# Shaping a nanobody against a winged helix-turn-helix protein

The target was a winged helix-turn-helix domain-containing protein from unclassified Elusimicrobiota, possibly just one domain of it. The site combined a helical surface with a neighboring loop.

Target sequence: MEEDIGKTAGTIWNYLNQNGPVKTIKLKSELGISNTAMFMALGWLSRENKIVITESGHSFNISLKSE

Starting nanobody: QVQLVESGGGLVQAGGSLRLSCAVSGRTRNIKTYGWFRQAPGKEREFVAGIIAFDSITYVADSAKGRFTISRDNAKNSVYLQMDSLKPEDTALYYCAAARSINLDRIESDDRYDYWGQGTQVTVSS

Computed backbone of the complex, before any changes:
């Protein structure tokens, strides 16, 4: 099965909605995805103005935008 | 721990439909993914469909795309496989499986699933 950026983005959004902010290292391990798939999906979500990406040491912290 | 019991298999004519059910019991809180696999005589077990427990996003094998739908009823602790437009090559023993990890890159790999049912036979006559 090939990765679907839209589906991965949806799963990331739902993960954040249910679990709150997460670092990319943990997000990757929790979903069992490649770095490429994760960052493409994060790019998708960022372009849709759905998330905030903040640098945190050697990783990034990902959270949903509050409205 | 976790038990999976499939039902709904049977004999059906080509073009027909069946709905398989998988009753899930035990310590289900840690289950992240459910899947359906099938094994025809003399063949390796192959992925049919999968569903992510927390968001219900689904994945379907190319051979079943457009014909089979996986779904989940959390209130009944059940997973379903709706099979439409059945073909003789769909004849197989169908297994329900569950995994404690999401592991999207390997959702189709049977070695990533921790719990398995005994299977329900589906036979499609021409």
């Amino acid at each position: 099965m090939e990765e679907d950026i839209g589906k991965t983005a949806g799963t990331i959004w739902n993960y954040l909605n249910q679990n709150g902010p997460v670092k990319t290292i943990k997000l990757k391990s929790e979903l069992g995805i490649s770095n490429t798939a994760m960052f493409m999906a994060l790019g998708w979500l960022s372009r849709e103005n759905k998330i905030v990406i903040t640098e945190s040491g050697h990783s990034f912290n990902i959270s949903l935008k509050s409205e | 721990q976790v038990q999976l019991v499939e039902s709904g298999g049977g004999l059906v004519q080509a073009g027909g439909s069946l709905r398989l059910s998988c009753a899930v019991s035990g310590r289900t809180r840690n289950i992240k993914t459910y899947g359906w696999f099938r094994q025809a005589p003399g063949k390796e077990r192959e992925f049919v469909a999968g569903i992510i427990a927390f968001d219900s996003i689904t994945y379907v094998a190319d051979s079943a795309k457009g014909r089979f739908t996986i779904s989940r009823d959390n209130a009944k602790n059940s997973v379903y496989l709706q099979m439409d437009s059945l073909k003789p090559e769909d004849t197989a023993l169908y297994y329900c499986a569950a995994a404690r990890s999401i592991n999207l890159d390997r959702i189709e790999s049977d070695d990533r699933y921790d719990y398995w049912g005994q299977g329900t036979q589906v036979t499609v006559s021409s």

Every structure here was computed, and every verdict on binding was a prediction from a modeled interface, not a measurement.

At the start, the nanobody's CDR2 loop covered the helical surface. F54 lay against target T11, N14, Y15 and Q18, D55 hydrogen-bonded to target T11, and I57, T58 and Y59 gathered around target K7. CDR3 paired backbone to backbone with target L31 and G32.

Each design was made from the incumbent, the best design so far. Mutations always refer to the nanobody.

## 1. I57→T + I102→F + L104→E + E108→R

This design ranked far lower than the start. It had no reliable pose, so only the old contacts offered clues. L104 had rested against target I33, and putting a charge beside that hydrophobic side chain may have been costly.

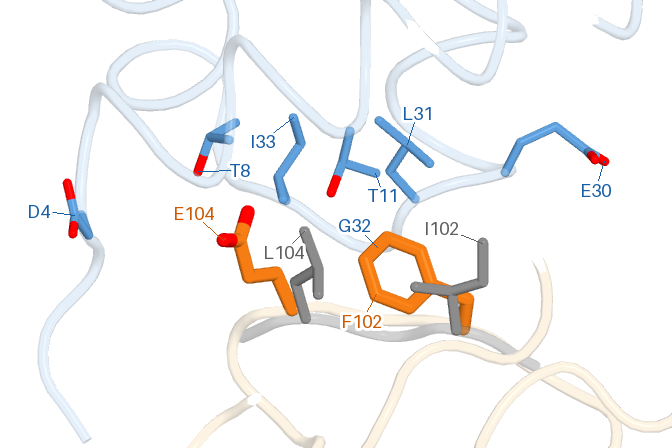
L104→E and I102→F on the earlier pose near target L31, G32 and I33, with old side chains gray, new ones orange and target residues blue. Each close-up shows one of several predicted models, with close polar atoms joined by dashes; a bond that most other predictions lack is treated as absent in the text.

## 2. F54→Y + I57→P + D105→E + I107→F

Predicted binding was much weaker. I57 had touched target K7, G10 and T11. Proline restricts the backbone and could have distorted that stretch of CDR2, though no dependable structure emerged to show it.

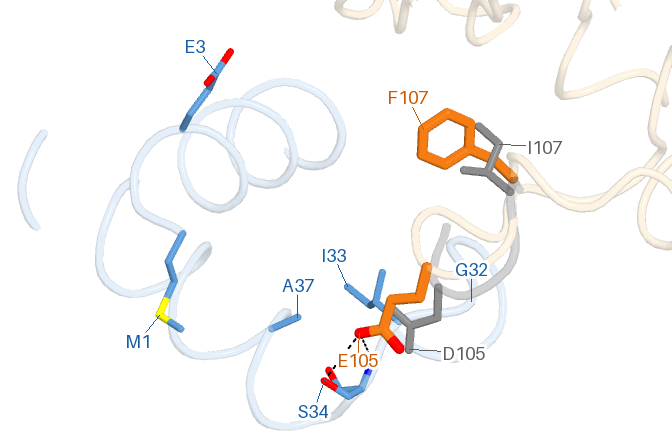
D105→E and I107→F near target M1, E3, I33 and S34.

## 3. F54→T + D55→T + I102→Y + N103→Q

These mutations came out far behind in the prediction, with the pose unresolved. The threonines removed both the ring that had met target Y15 and the carboxylate beside target T11, plausibly loosening CDR2's hold.

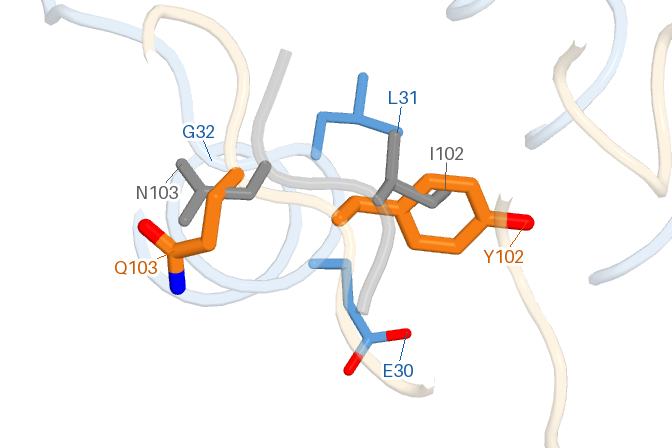
I102→Y and N103→Q on the earlier pose, beside target E30, L31 and G32.

## 4. F54→Q + D55→Y + I57→L + Y59→F

The design ranked far below the incumbent and could not be placed reliably. Four CDR2 contact residues changed together. A bulky tyrosine may have fitted poorly where the short D55 had met target T11 and N14.

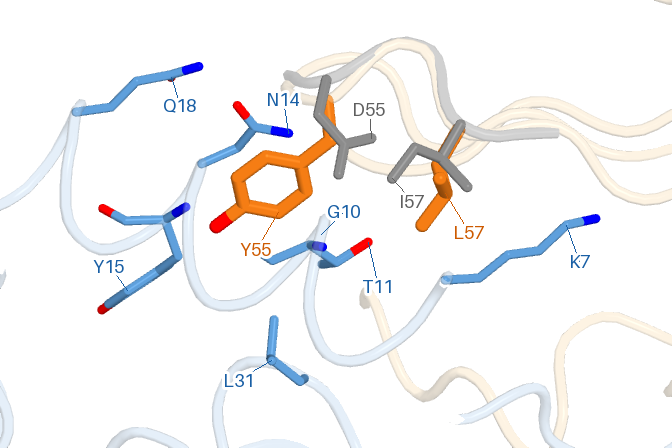
I57→L and D55→Y on the earlier pose, near target K7, G10, T11 and N14.

## 5. I52→L + A53→V + F54→L + D105→E

Predicted binding was stronger, and all four mutations were carried forward. L54 kept the contacts with target N14, Y15 and Q18, including its backbone hydrogen bond to Q18. Both it and I57 lost target T11, which L52 now grazed, and I57 also lost target G10. V53 made no lasting contact.

E105 preserved the backbone pairing with target G32. It gave up target I33 and exchanged a hydrogen bond to target S34 for packing. D105 had sat near target E3, a like-charge encounter that now disappeared. That relief may have helped, but no mutation was tested alone.

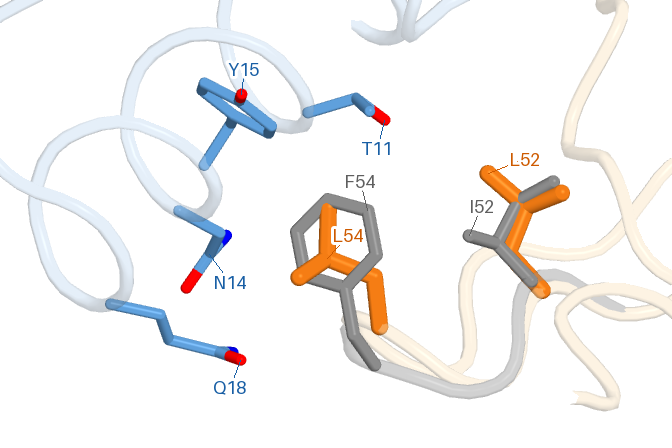
F54→L and I52→L with target T11, N14, Y15 and Q18.

## 6. L54→T + Y59→I + L104→Y + I107→M

Against the new incumbent, this design ranked far lower and gave no trustworthy pose. L54, Y59 and L104 had leaned on target Y15, K7 and I33, respectively. Reshaping all three probably spoiled the fit.

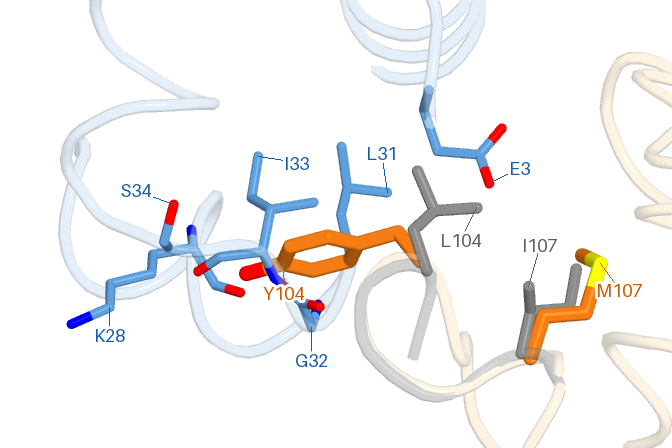
L104→Y and I107→M on the earlier pose, near target L31 through S34.

## 7. I57→T + I102→F + L104→R + E105→D

The prediction put this combination far behind, with no clear placement. Aspartate at 105 had been tolerated in the start, making the other mutations likelier causes. Arginine at 104, like glutamate earlier, brought charge to a position that had faced target I33.

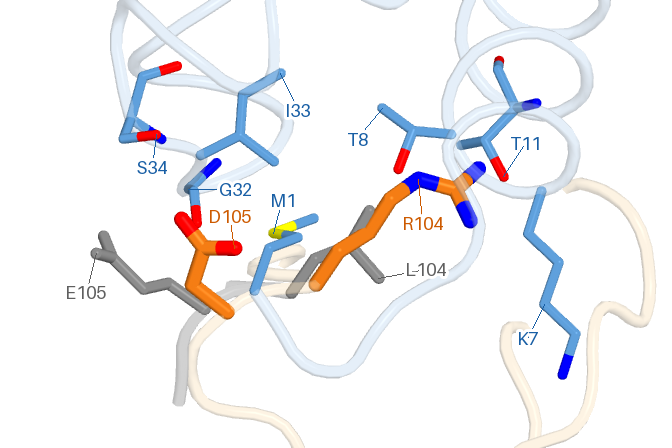
L104→R and E105→D on the earlier pose, near target T8, G32 and I33.

## 8. N103→S + L104→N

With just two mutations, predicted binding became much weaker and the pose uncertain. Both old residues had hydrogen-bonded to target L31 through their backbones. The replacements could in principle do the same, which suggested that side chains mattered too, perhaps leucine's packing against target I33.

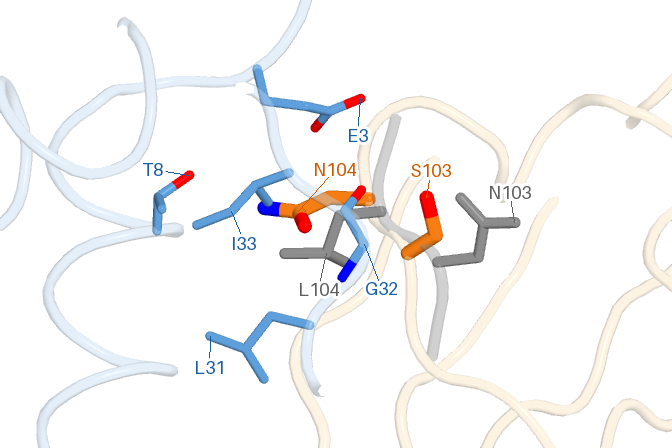
L104→N and N103→S on the earlier pose, beside target L31, G32 and I33.

## 9. I57→Q + Y59→R + N103→F + L104→N

This set also ranked far lower, without a credible pose. It again made position 104 polar. It also replaced the tyrosine against target K7 with arginine, which might have repelled that lysine.

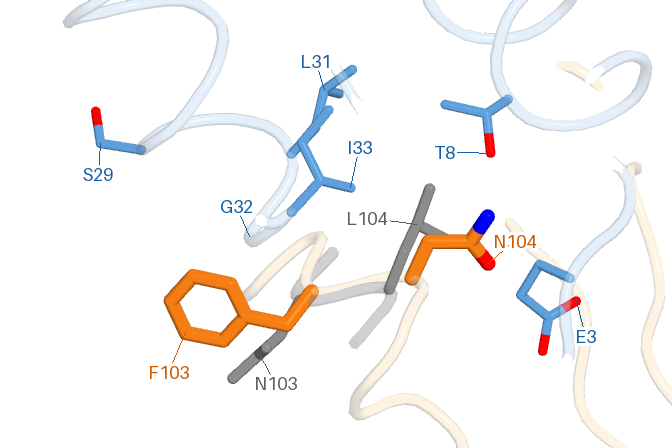
N103→F and L104→N on the earlier pose, near target S29, L31 and I33.

## 10. L54→F + D55→N + I102→F + E108→Y

The design fell far behind in the prediction, and its contacts could not be established. Phenylalanine at 54 had served in the start, and E108 had no stable contact by now. Suspicion therefore fell on the lost charge beside target T11 or the added ring beside target L31.

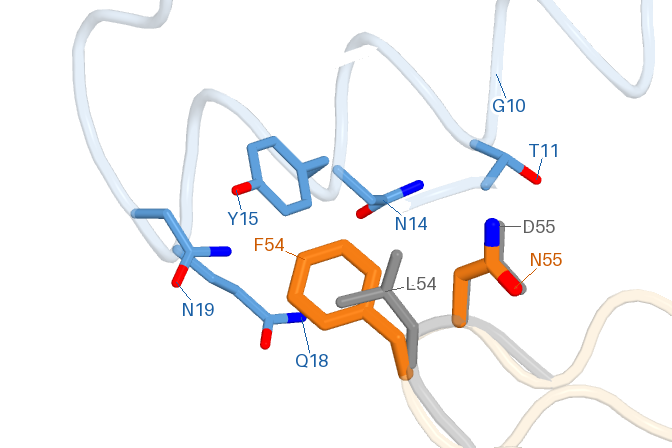
L54→F and D55→N on the earlier pose, near target T11, N14, Y15 and Q18.

## 11. T58→W + I102→W + L104→Y + I107→S

Predicted binding was far weaker. T58, I102 and L104 had met target K7, L31 and I33, respectively. Three large aromatics may have crowded those spots, although the pose was too uncertain to tell.

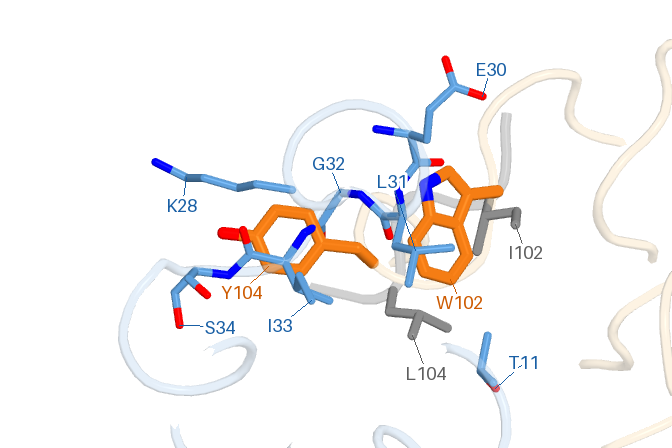
L104→Y and I102→W on the earlier pose, near target E30, L31 and I33.

## 12. L54→Y + I57→T + I102→F + E105→R

The incumbent ranked far higher than this design, which found no convincing pose. I57 had lain against target K7 and I102 against target L31. Every design with an aromatic at 102 had fared badly, hinting at limited room, but each carried other mutations.

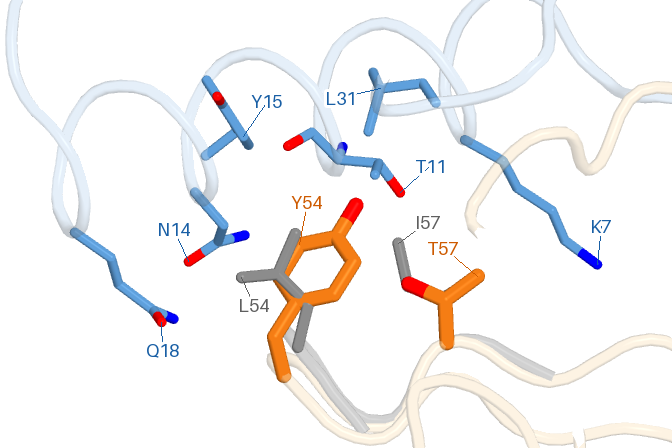
L54→Y and I57→T on the earlier pose, near target K7, N14, Y15 and Q18.

## 13. L54→H + I102→V + N103→S + L104→R

This design came out far behind in the prediction and lacked a settled pose. Valine offered target L31 less nonpolar surface, while histidine and arginine replaced the leucines against target Y15 and I33. Lost hydrophobic packing was a reasonable explanation.

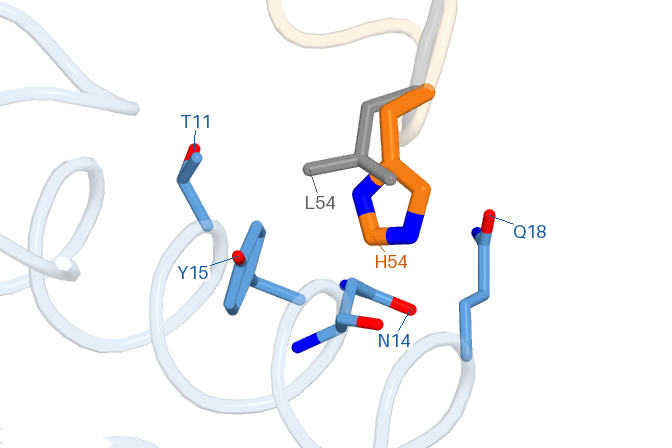
L54→H on the earlier pose, with target T11, N14, Y15 and Q18.

## 14. D55→S + E105→Q

The pair ranked far lower, leaving no reliable interface. Each mutation removed a negative charge. E105 had hydrogen-bonded to target G32 through its backbone, which glutamine could also do, so disturbing D55's bond to target T11 seemed the likelier cost.

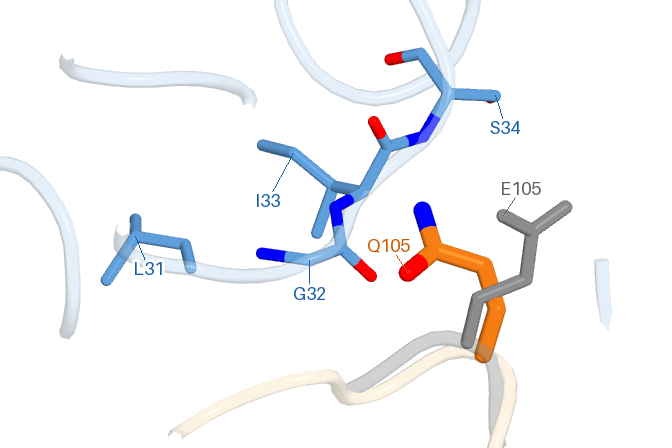
E105→Q on the earlier pose, beside target L31 through S34.

## 15. I57→Q + E108→R

This design came out ahead in the prediction and became the incumbent. Q57 still lay against target K7 and added a hydrogen bond to its backbone. Where E108 had made no lasting contact, R108 brushed target D4, bringing positive charge toward an acidic patch. L54, meanwhile, lost target N14.

Either mutation could have supplied the gain. Both had appeared in much poorer designs, so a losing combination did not condemn each of its members.

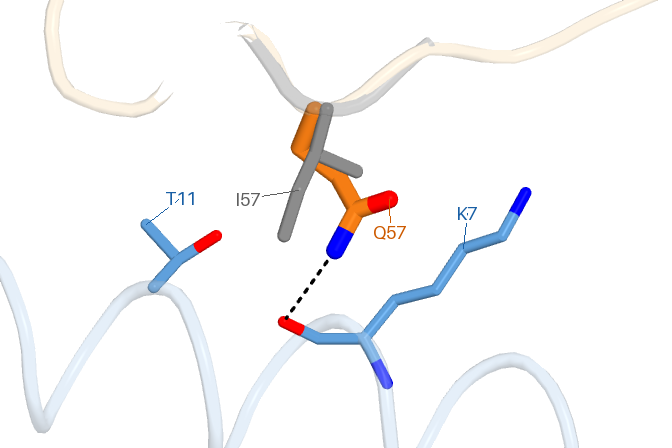
I57→Q with target K7 and T11.

## 16. Y59→S + N103→D

Predicted binding was much weaker, with no dependable pose. Serine removed the ring that had rested on target K7, a plausible loss because lysine's long hydrocarbon stem packs well against aromatics. N103 by now only skimmed target L31 and G32, so its contacts explained little.

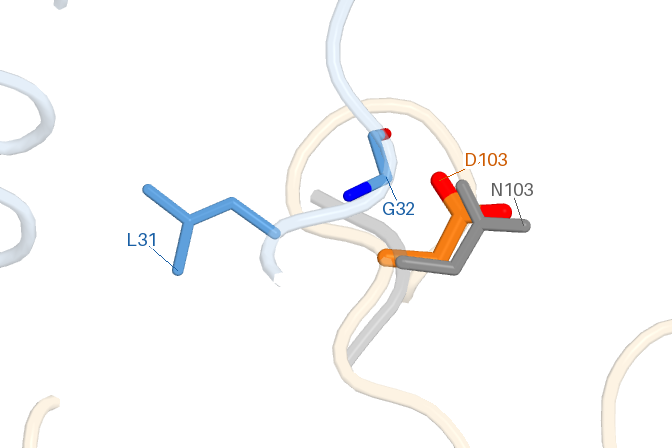
N103→D beside target L31 and G32.

## 17. S56→G + Q57→I + D111→S + R112→A

The design ranked higher, and all four mutations were kept. Restoring I57 surrendered the hydrogen bond but gave packing against target G10 as well as K7. L52 now settled against target T11, and R108 formed a salt bridge with target D4.

Positions 56, 111 and 112 had no persistent target contact before or after. Glycine may have let CDR2 adjust, but the contacts could not assign the credit.

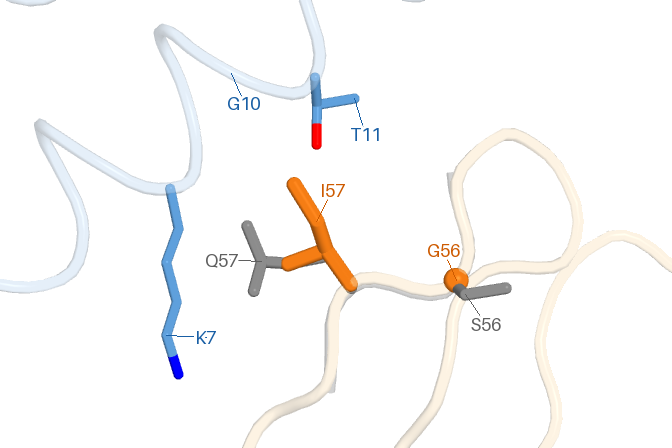
Q57→I and S56→G near target K7, G10 and T11.

## 18. L52→D + R108→K

These two landed far behind in the prediction, their pose undetermined. Aspartate put a charge where leucine had covered target T11. Lysine stayed positive but may not have reproduced arginine's salt bridge to target D4. Either could have been responsible.

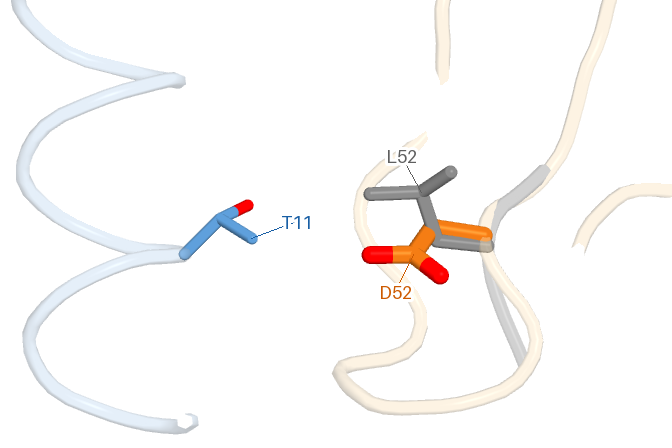
L52→D on the earlier pose, beside target T11.

## 19. L54→Y + D55→E + L104→D + E105→P

This design ranked far lower and yielded no reliable placement. Aspartate removed the leucine against target I33, and proline, lacking a backbone NH, may have disrupted pairing with target G32. The CDR2 residues facing target Y15 and T11 grew larger as well.

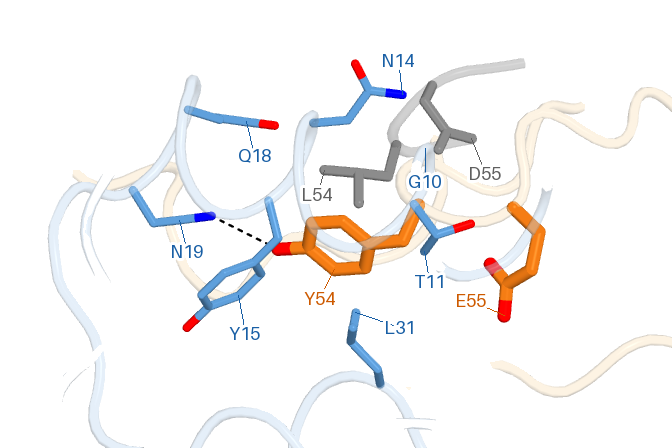
L54→Y and D55→E near target T11, N14, Y15 and Q18.

## The final design and what the target wanted

Design 17 was the best overall, ranking far higher than the start with a confidently predicted interface. Its net mutations were I52→L + A53→V + F54→L + S56→G + D105→E + E108→R + D111→S + R112→A.

Final nanobody: QVQLVESGGGLVQAGGSLRLSCAVSGRTRNIKTYGWFRQAPGKEREFVAGILVLDGITYVADSAKGRFTISRDNAKNSVYLQMDSLKPEDTALYYCAAARSINLERIRSDSAYDYWGQGTQVTVSS

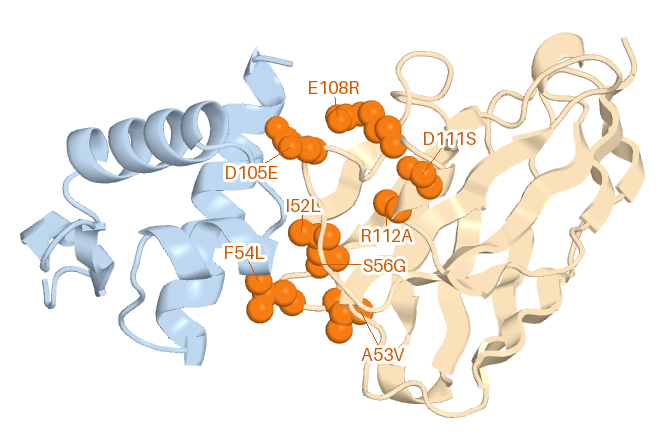
The final complex, with the target pale blue, the nanobody pale orange and side chains that differ from the start as orange spheres.

Because mutations always came in groups, preferences at single positions remained inferences. On the helical surface, the predictions favored leucines at 52 and 54 against target T11 and Y15, a short aspartate at 55 bonding to target T11, and tyrosine at 59 against target K7. Position 57 accepted isoleucine or glutamine, while the backbones of 54 and 58 bonded to target Q18 and K7.

Around the target's loop, they favored aliphatic side chains, with I102 on target L31 and L104 on target I33, plus backbone pairing through 104 and 105, where glutamate was retained. The acidic patch suited positive partners: R108 bridged to target D4 and framework K65 to target E3, although the nanobody's D62 left a like charge nearby.

The predictions disfavored designs that put polar, charged or aromatic residues at 104, aromatics at 102, aspartate at 52 or proline at 57 or 105, along with every design that replaced D55 or Y59.